# Nanobody substitutions against a Hydra splicing factor

The target is splicing factor, arginine/serine-rich 19-like, from Hydra vulgaris.

Target sequence (possibly one domain): MKERSENMGSSKPKSTDYLMRRAKVEEQMKRVLKVYFKNREITKEEYKNILKKAVPQVTLSDSPIIPAKIQSLMTKFVRKCKGQRLREDKKSTKTATKTATKTKKEFAEQQR

Starting nanobody, numbered sequentially: EVQLVESGGGLVQAGGSLRLSCVASGISIGNNANAWYRQPPGNERDWVATIINNLKFYADSVKGRFTVSRDNAKNTLYLQMNSLEPEDTATYYCWDVDNDIWGQGTLVTVSS

A model of the two together, with the target as the first chain:
Amino acid sequence: MKERSENMGSSKPKSTDYLMRRAKVEEQMKRVLKVYFKNREITKEEYKNILKKAVPQVTLSDSPIIPAKIQSLMTKFVRKCKGQRLREDKKSTKTATKTATKTKKEFAEQQR
Amino acid sequence: EVQLVESGGGLVQAGGSLRLSCVASGISIGNNANAWYRQPPGNERDWVATIINNLKFYADSVKGRFTVSRDNAKNTLYLQMNSLEPEDTATYYCWDVDNDIWGQGTLVTVSS
Repeated sequence: MKERSENMGSSKPKSTDYLMRRAKVEEQMKRVLKVYFKNREITKEEYKNILKKAVPQVTLSDSPIIPAKIQSLMTKFVRKCKGQRLREDKKSTKTATKTATKTKKEFAEQQR
Repeated sequence: EVQLVESGGGLVQAGGSLRLSCVASGISIGNNANAWYRQPPGNERDWVATIINNLKFYADSVKGRFTVSRDNAKNTLYLQMNSLEPEDTATYYCWDVDNDIWGQGTLVTVSS
């Protein structure tokens, strides 16, 4: 199995404790994100991107792994993705509405 | 004064049910991550359940038996506990995760 890591060439060696902590953090985050993904609140790409950002952040923080804090953090990442997507959808809807209004007007003028 | 106050604990026979309440004052719990934790005698606090918005998360040991809910109008967090087992014996705490505020706890004893 080939594994890709953007930090592979520059990473310092990881301890066994780090790898075990990373696995536990990732498991906890996946449990939360899978719920959001199943509910169609995030896409598969957003799921992967949230993990890519969040797993190292929590693993390196040296804080205790607390399920409720992981859940809160994942929810904040999901809110960011949904907010960004809603803004993009509104932007696309405004553009489509302007185009549709213009096309209706042009069509009506041609039928006169 | 900001406080969380649990109630509804008591002695119950195995297979029974209890409903715990956690009334918040001085803060609104509405959009926060709210959690239930429990501390079995002689042990550390264990996560039980979390509610964030309308999503609910449960520890594997209580899944299917416990239900967390929230009434924002009453500023109250609930834990419905069904099919109780002696292993559920603990002091139960509510936690507002985002404000880092704990209640004082309510004791639940499940007899065999």

All structures and binding effects described here are computed predictions that have not been tested experimentally.

## 1. L55Y/F57Y

L55Y/F57Y is expected to hurt binding severely, and the starting design is kept. In the binder's CDR2, L55 rests against target V35 and Y36, while F57 covers target V32, V35 and Q71. The mutant has no reliable pose. A new hydroxyl may be hard to accommodate on this largely nonpolar helical surface, but either substitution could be responsible.

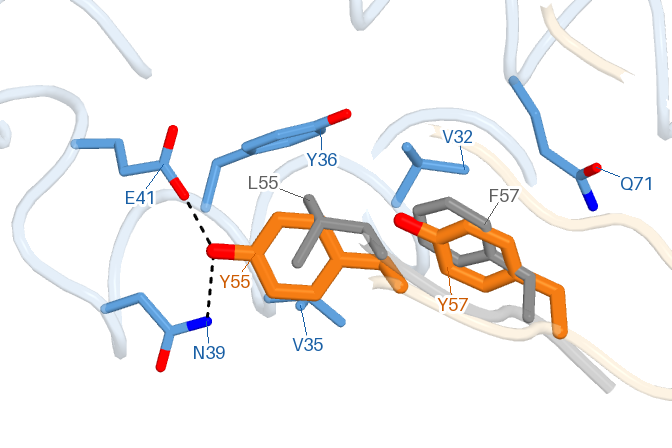
L55Y/F57Y near target V32, V35, Y36 and Q71, with old side chains gray, new ones orange and target residues blue. Each close-up shows one of several predicted models, with close polar atoms joined by dashes; only those that persist from model to model count as bonds in the text.

## 2. N53D/N54G

N53D/N54G is expected to help, and both substitutions are carried forward. The hydrogen bond from binder N53 to target R79 becomes a salt bridge, a plausible source of the gain, while position 54 makes no lasting contact before or after. Elsewhere, binder A33 meets target S72, binder D98 pairs with target K76, and binder I52 loses contact with target Q71.

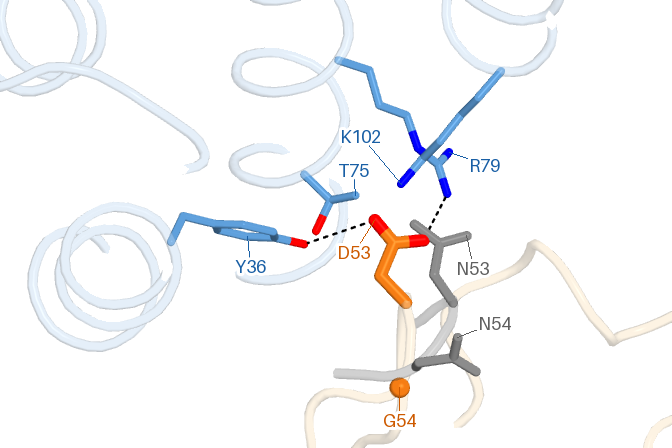
N53D/N54G with target Y36, T75 and R79.

## 3. F57W/V97W

A large loss in binding is predicted for F57W/V97W, which is discarded. Binder V97, in CDR3, normally lies against target A68 and K69. No dependable pose emerges with tryptophan there and at 57, so one or both sites may lack room for the larger ring system.

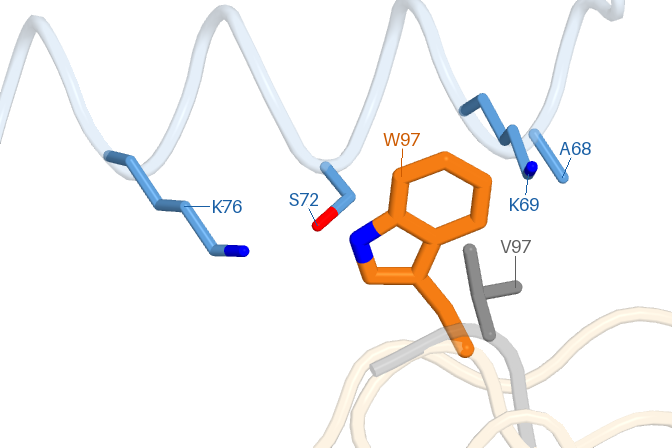
V97W overlaid on the earlier pose, with target A68, K69 and S72.

## 4. A33N/F57S

A33N/F57S is also expected to hurt badly and is dropped. Asparagine adds polar bulk where binder A33, in CDR1, sits against target S72, and serine removes the ring that covers target V32 and V35. Lost hydrophobic packing is a reasonable explanation, although the mutant's placement is too uncertain to confirm it.

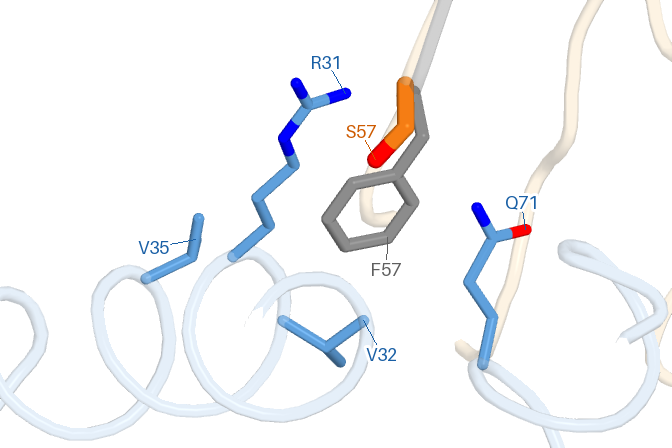
F57S overlaid on the earlier pose, with target V32, V35 and Q71.

## 5. I52V/L55I

With I52V/L55I, binding is expected to improve, and this mutant becomes the best design so far. Binder V52 still touches target T75, and binder I55 still touches target V35 and Y36. The β-branched side chains may fit slightly differently, but the unchanged contacts do not explain the gain.

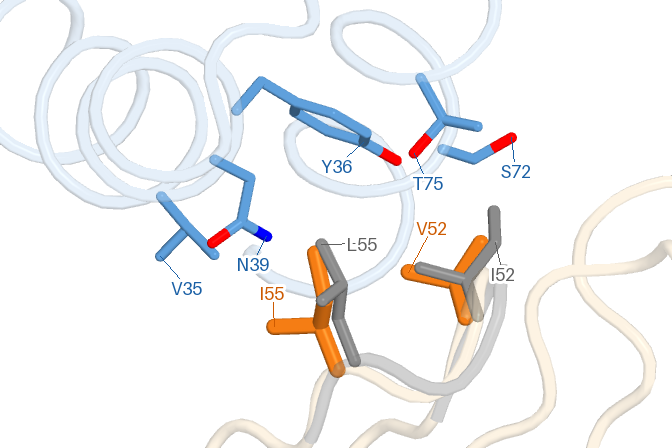
I52V/L55I with target V35, Y36 and T75.

## 6. A35W/W95D

A35W/W95D is expected to do substantial harm and is not retained. Binder A35 only grazes target A68, whereas binder W95 spreads across target I66, A68 and K69. The mutant cannot be placed reliably. Aspartate probably cannot replace the broad nonpolar face of W95, and tryptophan at 35 may crowd the site.

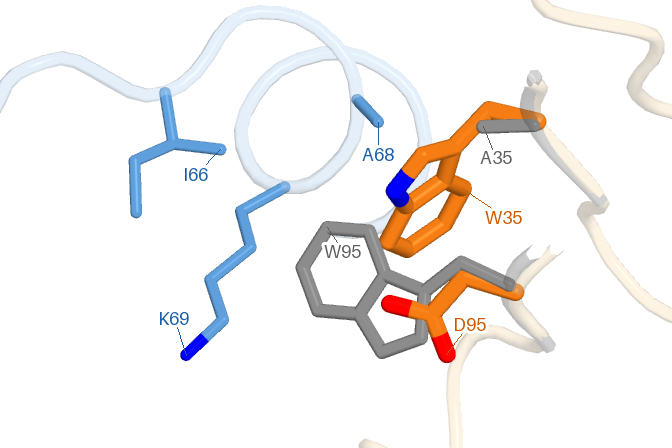
A35W/W95D overlaid on the earlier pose, with target I66, A68 and K69.

## 7. A35E/D53S

Predicted binding falls sharply with A35E/D53S, so neither substitution is kept. In the best design so far, binder D53 forms a salt bridge with target R79 and both packs against and hydrogen-bonds to target Y36. Serine gives up that charge, while glutamate at binder position 35 brings a charge near nonpolar target A68. Either could account for the lack of a credible pose.

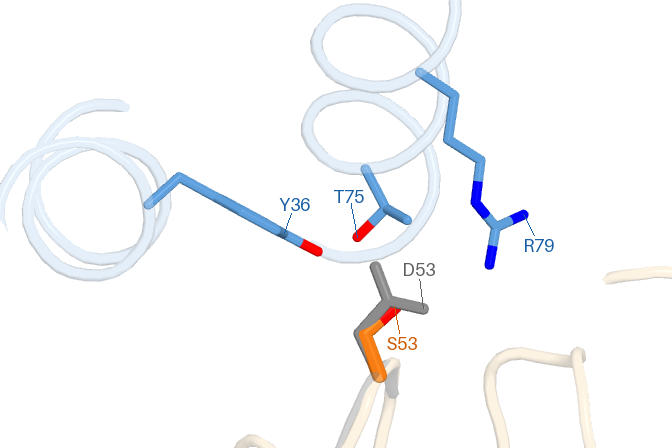
D53S overlaid on the earlier pose, with target Y36, T75 and R79.

## 8. S28T/I55L

S28T/I55L is expected to make little difference, and the best design so far stands. Binder position 28 has no persistent target contact with either side chain, and L55 meets target V35 and Y36 just as I55 does. This patch appears to accept either aliphatic shape.

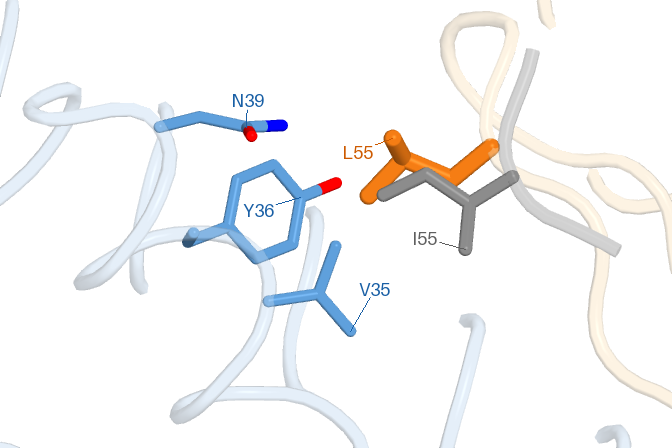
I55L with target V35, Y36 and N39.

## 9. T50F/D98S

T50F/D98S should hurt considerably, according to the prediction, and is set aside. Binder T50 packs against and hydrogen-bonds to target Q71, while binder D98 hydrogen-bonds to target S72 and pairs with K76. Phenylalanine lacks the hydroxyl and serine lacks the charge, which may explain why no trustworthy pose is found.

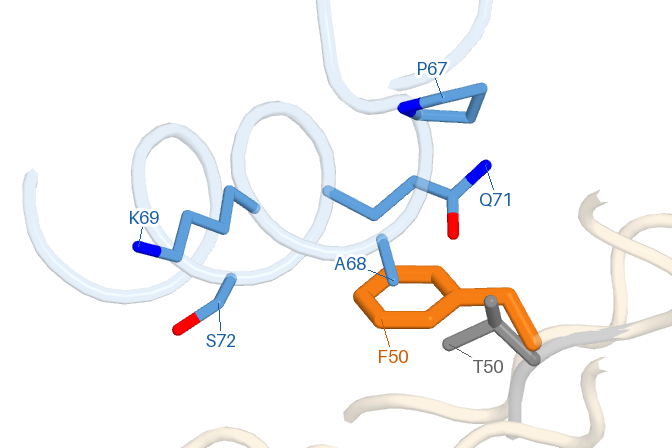
T50F overlaid on the earlier pose, with target A68, Q71 and S72.

## 10. N31A/D53T

N31A/D53T is expected to hurt and is not adopted. Binder position 31 keeps its backbone hydrogen bond to target R79 as alanine. Binder T53, however, only brushes target Y36, T75 and R79, losing the aspartate's hydrogen bond and salt bridge. Position 53 is therefore the likelier cause.

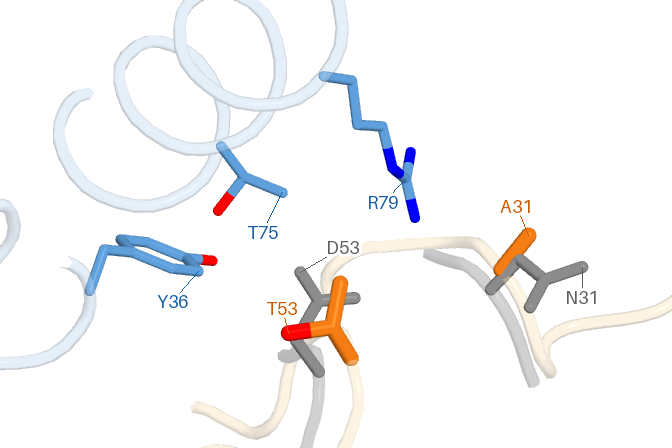
N31A/D53T with target Y36, T75 and R79.

## 11. I55K/D98Y

For I55K/D98Y, the expected harm is large, and the mutant is rejected. Lysine puts a charge where binder I55 covers target V35 and Y36, and tyrosine removes the acidic partner of target K76. Both changes could suit this basic target poorly, but without a reliable pose their effects remain uncertain.

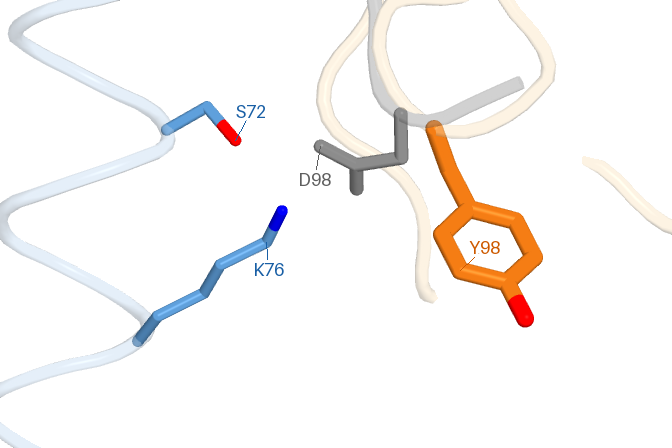
D98Y overlaid on the earlier pose, with target S72 and K76.

## 12. T50S/D98S

T50S/D98S is expected to hurt markedly and is discarded. Binder S50 keeps the hydrogen bond to target Q71 but loses the packing, and binder S98 holds neither target S72 nor K76. The binder also loses its N31 contact with target R79 and its A33 contact with target S72.

Binder V52 and D53 gain packing on target Q71 and T75, respectively, but D53 now lies near the like-charged target E41. Shortening these side chains seems to unsettle the wider interface.

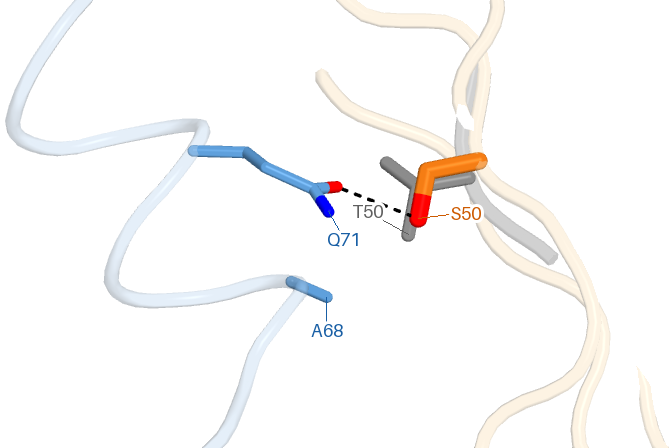
T50S with target A68 and Q71.

## 13. F57N/V97E

A steep drop in binding is expected from F57N/V97E, which is not kept. Binder F57, here resting on target V32 and Q71, and binder V97, on target A68 and K69, both become polar. The mutant has no convincing pose, suggesting that any attraction between glutamate and the nearby target lysines cannot offset the lost packing.

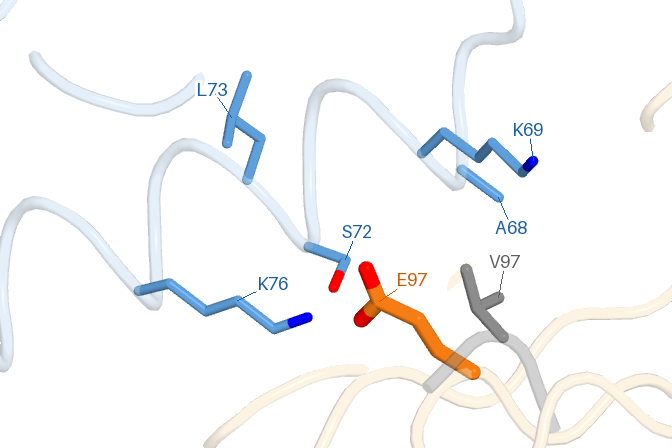
V97E overlaid on the earlier pose, with target A68, K69 and K76.

## 14. V52L/D98W

V52L/D98W is expected to hurt greatly, leaving the best design so far unchanged. Leucine lengthens the binder side chain facing target T75, and tryptophan replaces the carboxylate that engages target S72 and K76. The pose is unreliable, so crowding and lost polar contacts both remain possible causes.

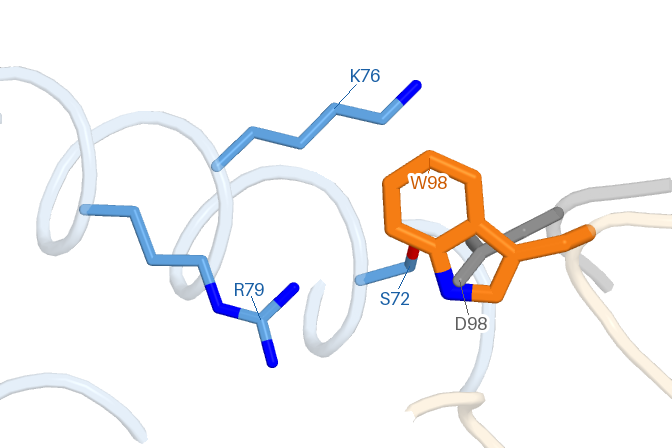
D98W with target S72, K76 and R79.

## 15. F57T/D98H

The model indicates that F57T/D98H hurts binding heavily, and it is dropped. Binder T57 touches target R31, V32 and Q71 and hydrogen-bonds to Q71, but binder H98 scarcely reaches target S72 and has no salt bridge to K76.

Target Q71 trades its hydrogen bond with binder T50 for a backbone hydrogen bond with binder I55, and binder T50 and V52 gain packing on target A68 and Q71, respectively. These new contacts apparently do not make up for the missing ring and carboxylate.

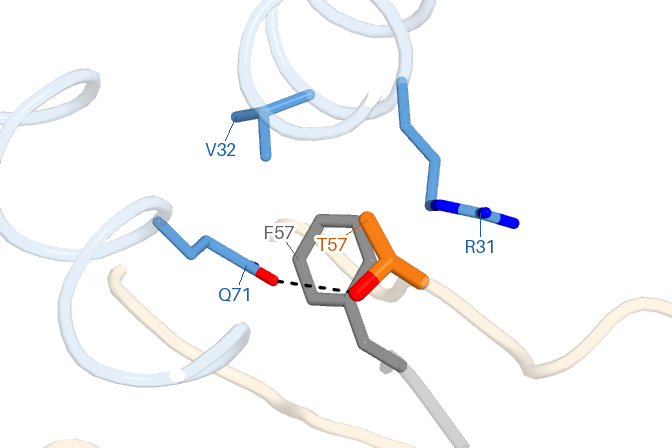
F57T with target R31, V32 and Q71.

## 16. S28I/I55Y

S28I/I55Y is expected to help and becomes the best design so far. Binder position 28 still makes no stable contact. Binder Y55 keeps the packing on target V35 and Y36, extends to N39 and E41, and hydrogen-bonds to E41, while binder F57 regains target V35.

The tyrosine's reach and hydroxyl probably supply the gain. This makes F57Y the likelier problem in the first mutant, although the surrounding sequence has since changed.

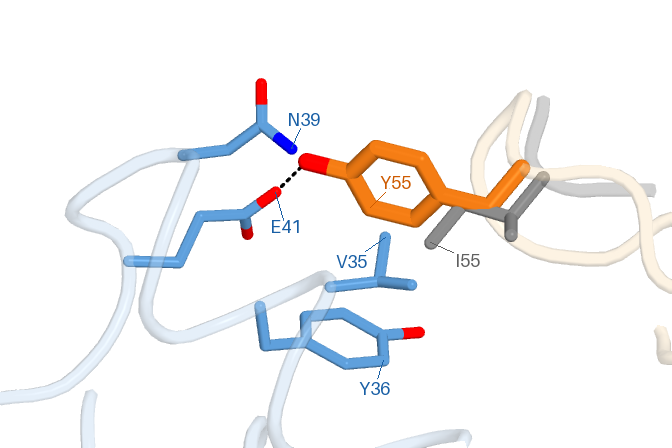
I55Y with target V35, Y36, N39 and E41.

## 17. N31T/A33N

N31T/A33N is expected to hurt severely and is not carried forward. Binder N33 stays against target S72 and adds a hydrogen bond to the backbone of target A68, but binder T31 loses the backbone hydrogen bond to target R79. Since alanine preserved that bond, threonine's branching or the bulkier residue at 33 may shift CDR1.

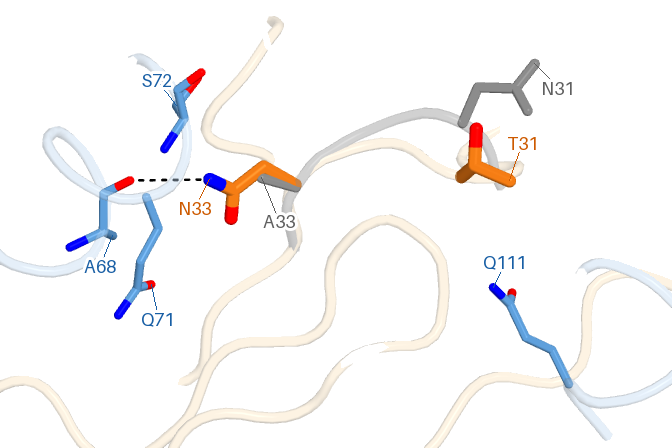
N31T/A33N with target A68, Q71 and S72, the old binder overlaid on the new pose.

## Final design and the target's preferences

The best design overall is mutant 16, which carries S28I/I52V/N53D/N54G/L55Y. It has a confidently modeled interface and is predicted to bind far better than the starting nanobody.

Final sequence: EVQLVESGGGLVQAGGSLRLSCVASGIIIGNNANAWYRQPPGNERDWVATIVDGYKFYADSVKGRFTVSRDNAKNTLYLQMNSLEPEDTATYYCWDVDNDIWGQGTLVTVSS

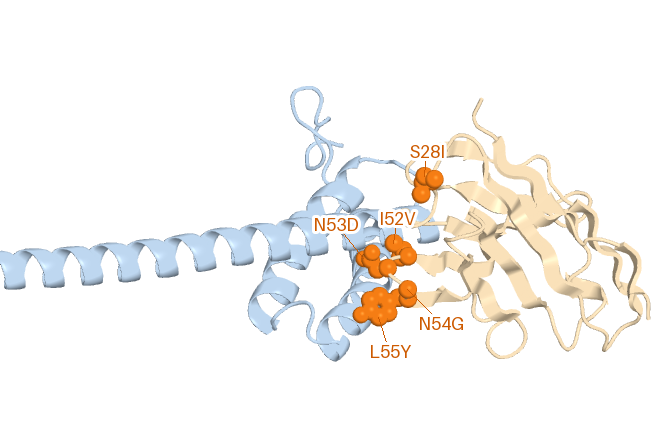
The final complex, with the target pale blue, the binder pale orange and side chains that differ from the start shown as orange spheres.

The predictions favor a binder that covers the target's nonpolar helical patches and supplies acidic partners for nearby basic residues. Because substitutions came in pairs, the preference at each position is an inference.

In the binder's CDR2, the favored residues are aspartate at 53 for target R79 and Y36, tyrosine at 55 reaching from target V35 to E41, and phenylalanine at 57 over target V32, V35 and Q71. A compact V52 suits target T75, and T50 offers target Q71 both a hydroxyl and packing.

In CDR3, the models favor hydrophobic W95 and V97 against target A68 and K69, and aspartate at 98 for target S72; its salt bridge to target K76 appears in earlier designs but is not evident in the final one. In CDR1, they favor a small A33 against target S72 and an intact backbone hydrogen bond from position 31 to target R79. Binder framework residues Y37 and W47 add packing on target A68 and on P67 and Q71, respectively.

The changes to avoid are replacing binder F57, D53 or D98, placing charges at the binder's packing positions 55, 95 and 97, and enlarging its A33 or A35. Every mutant carrying one of these is predicted to bind less well, even when it forms a new hydrogen bond.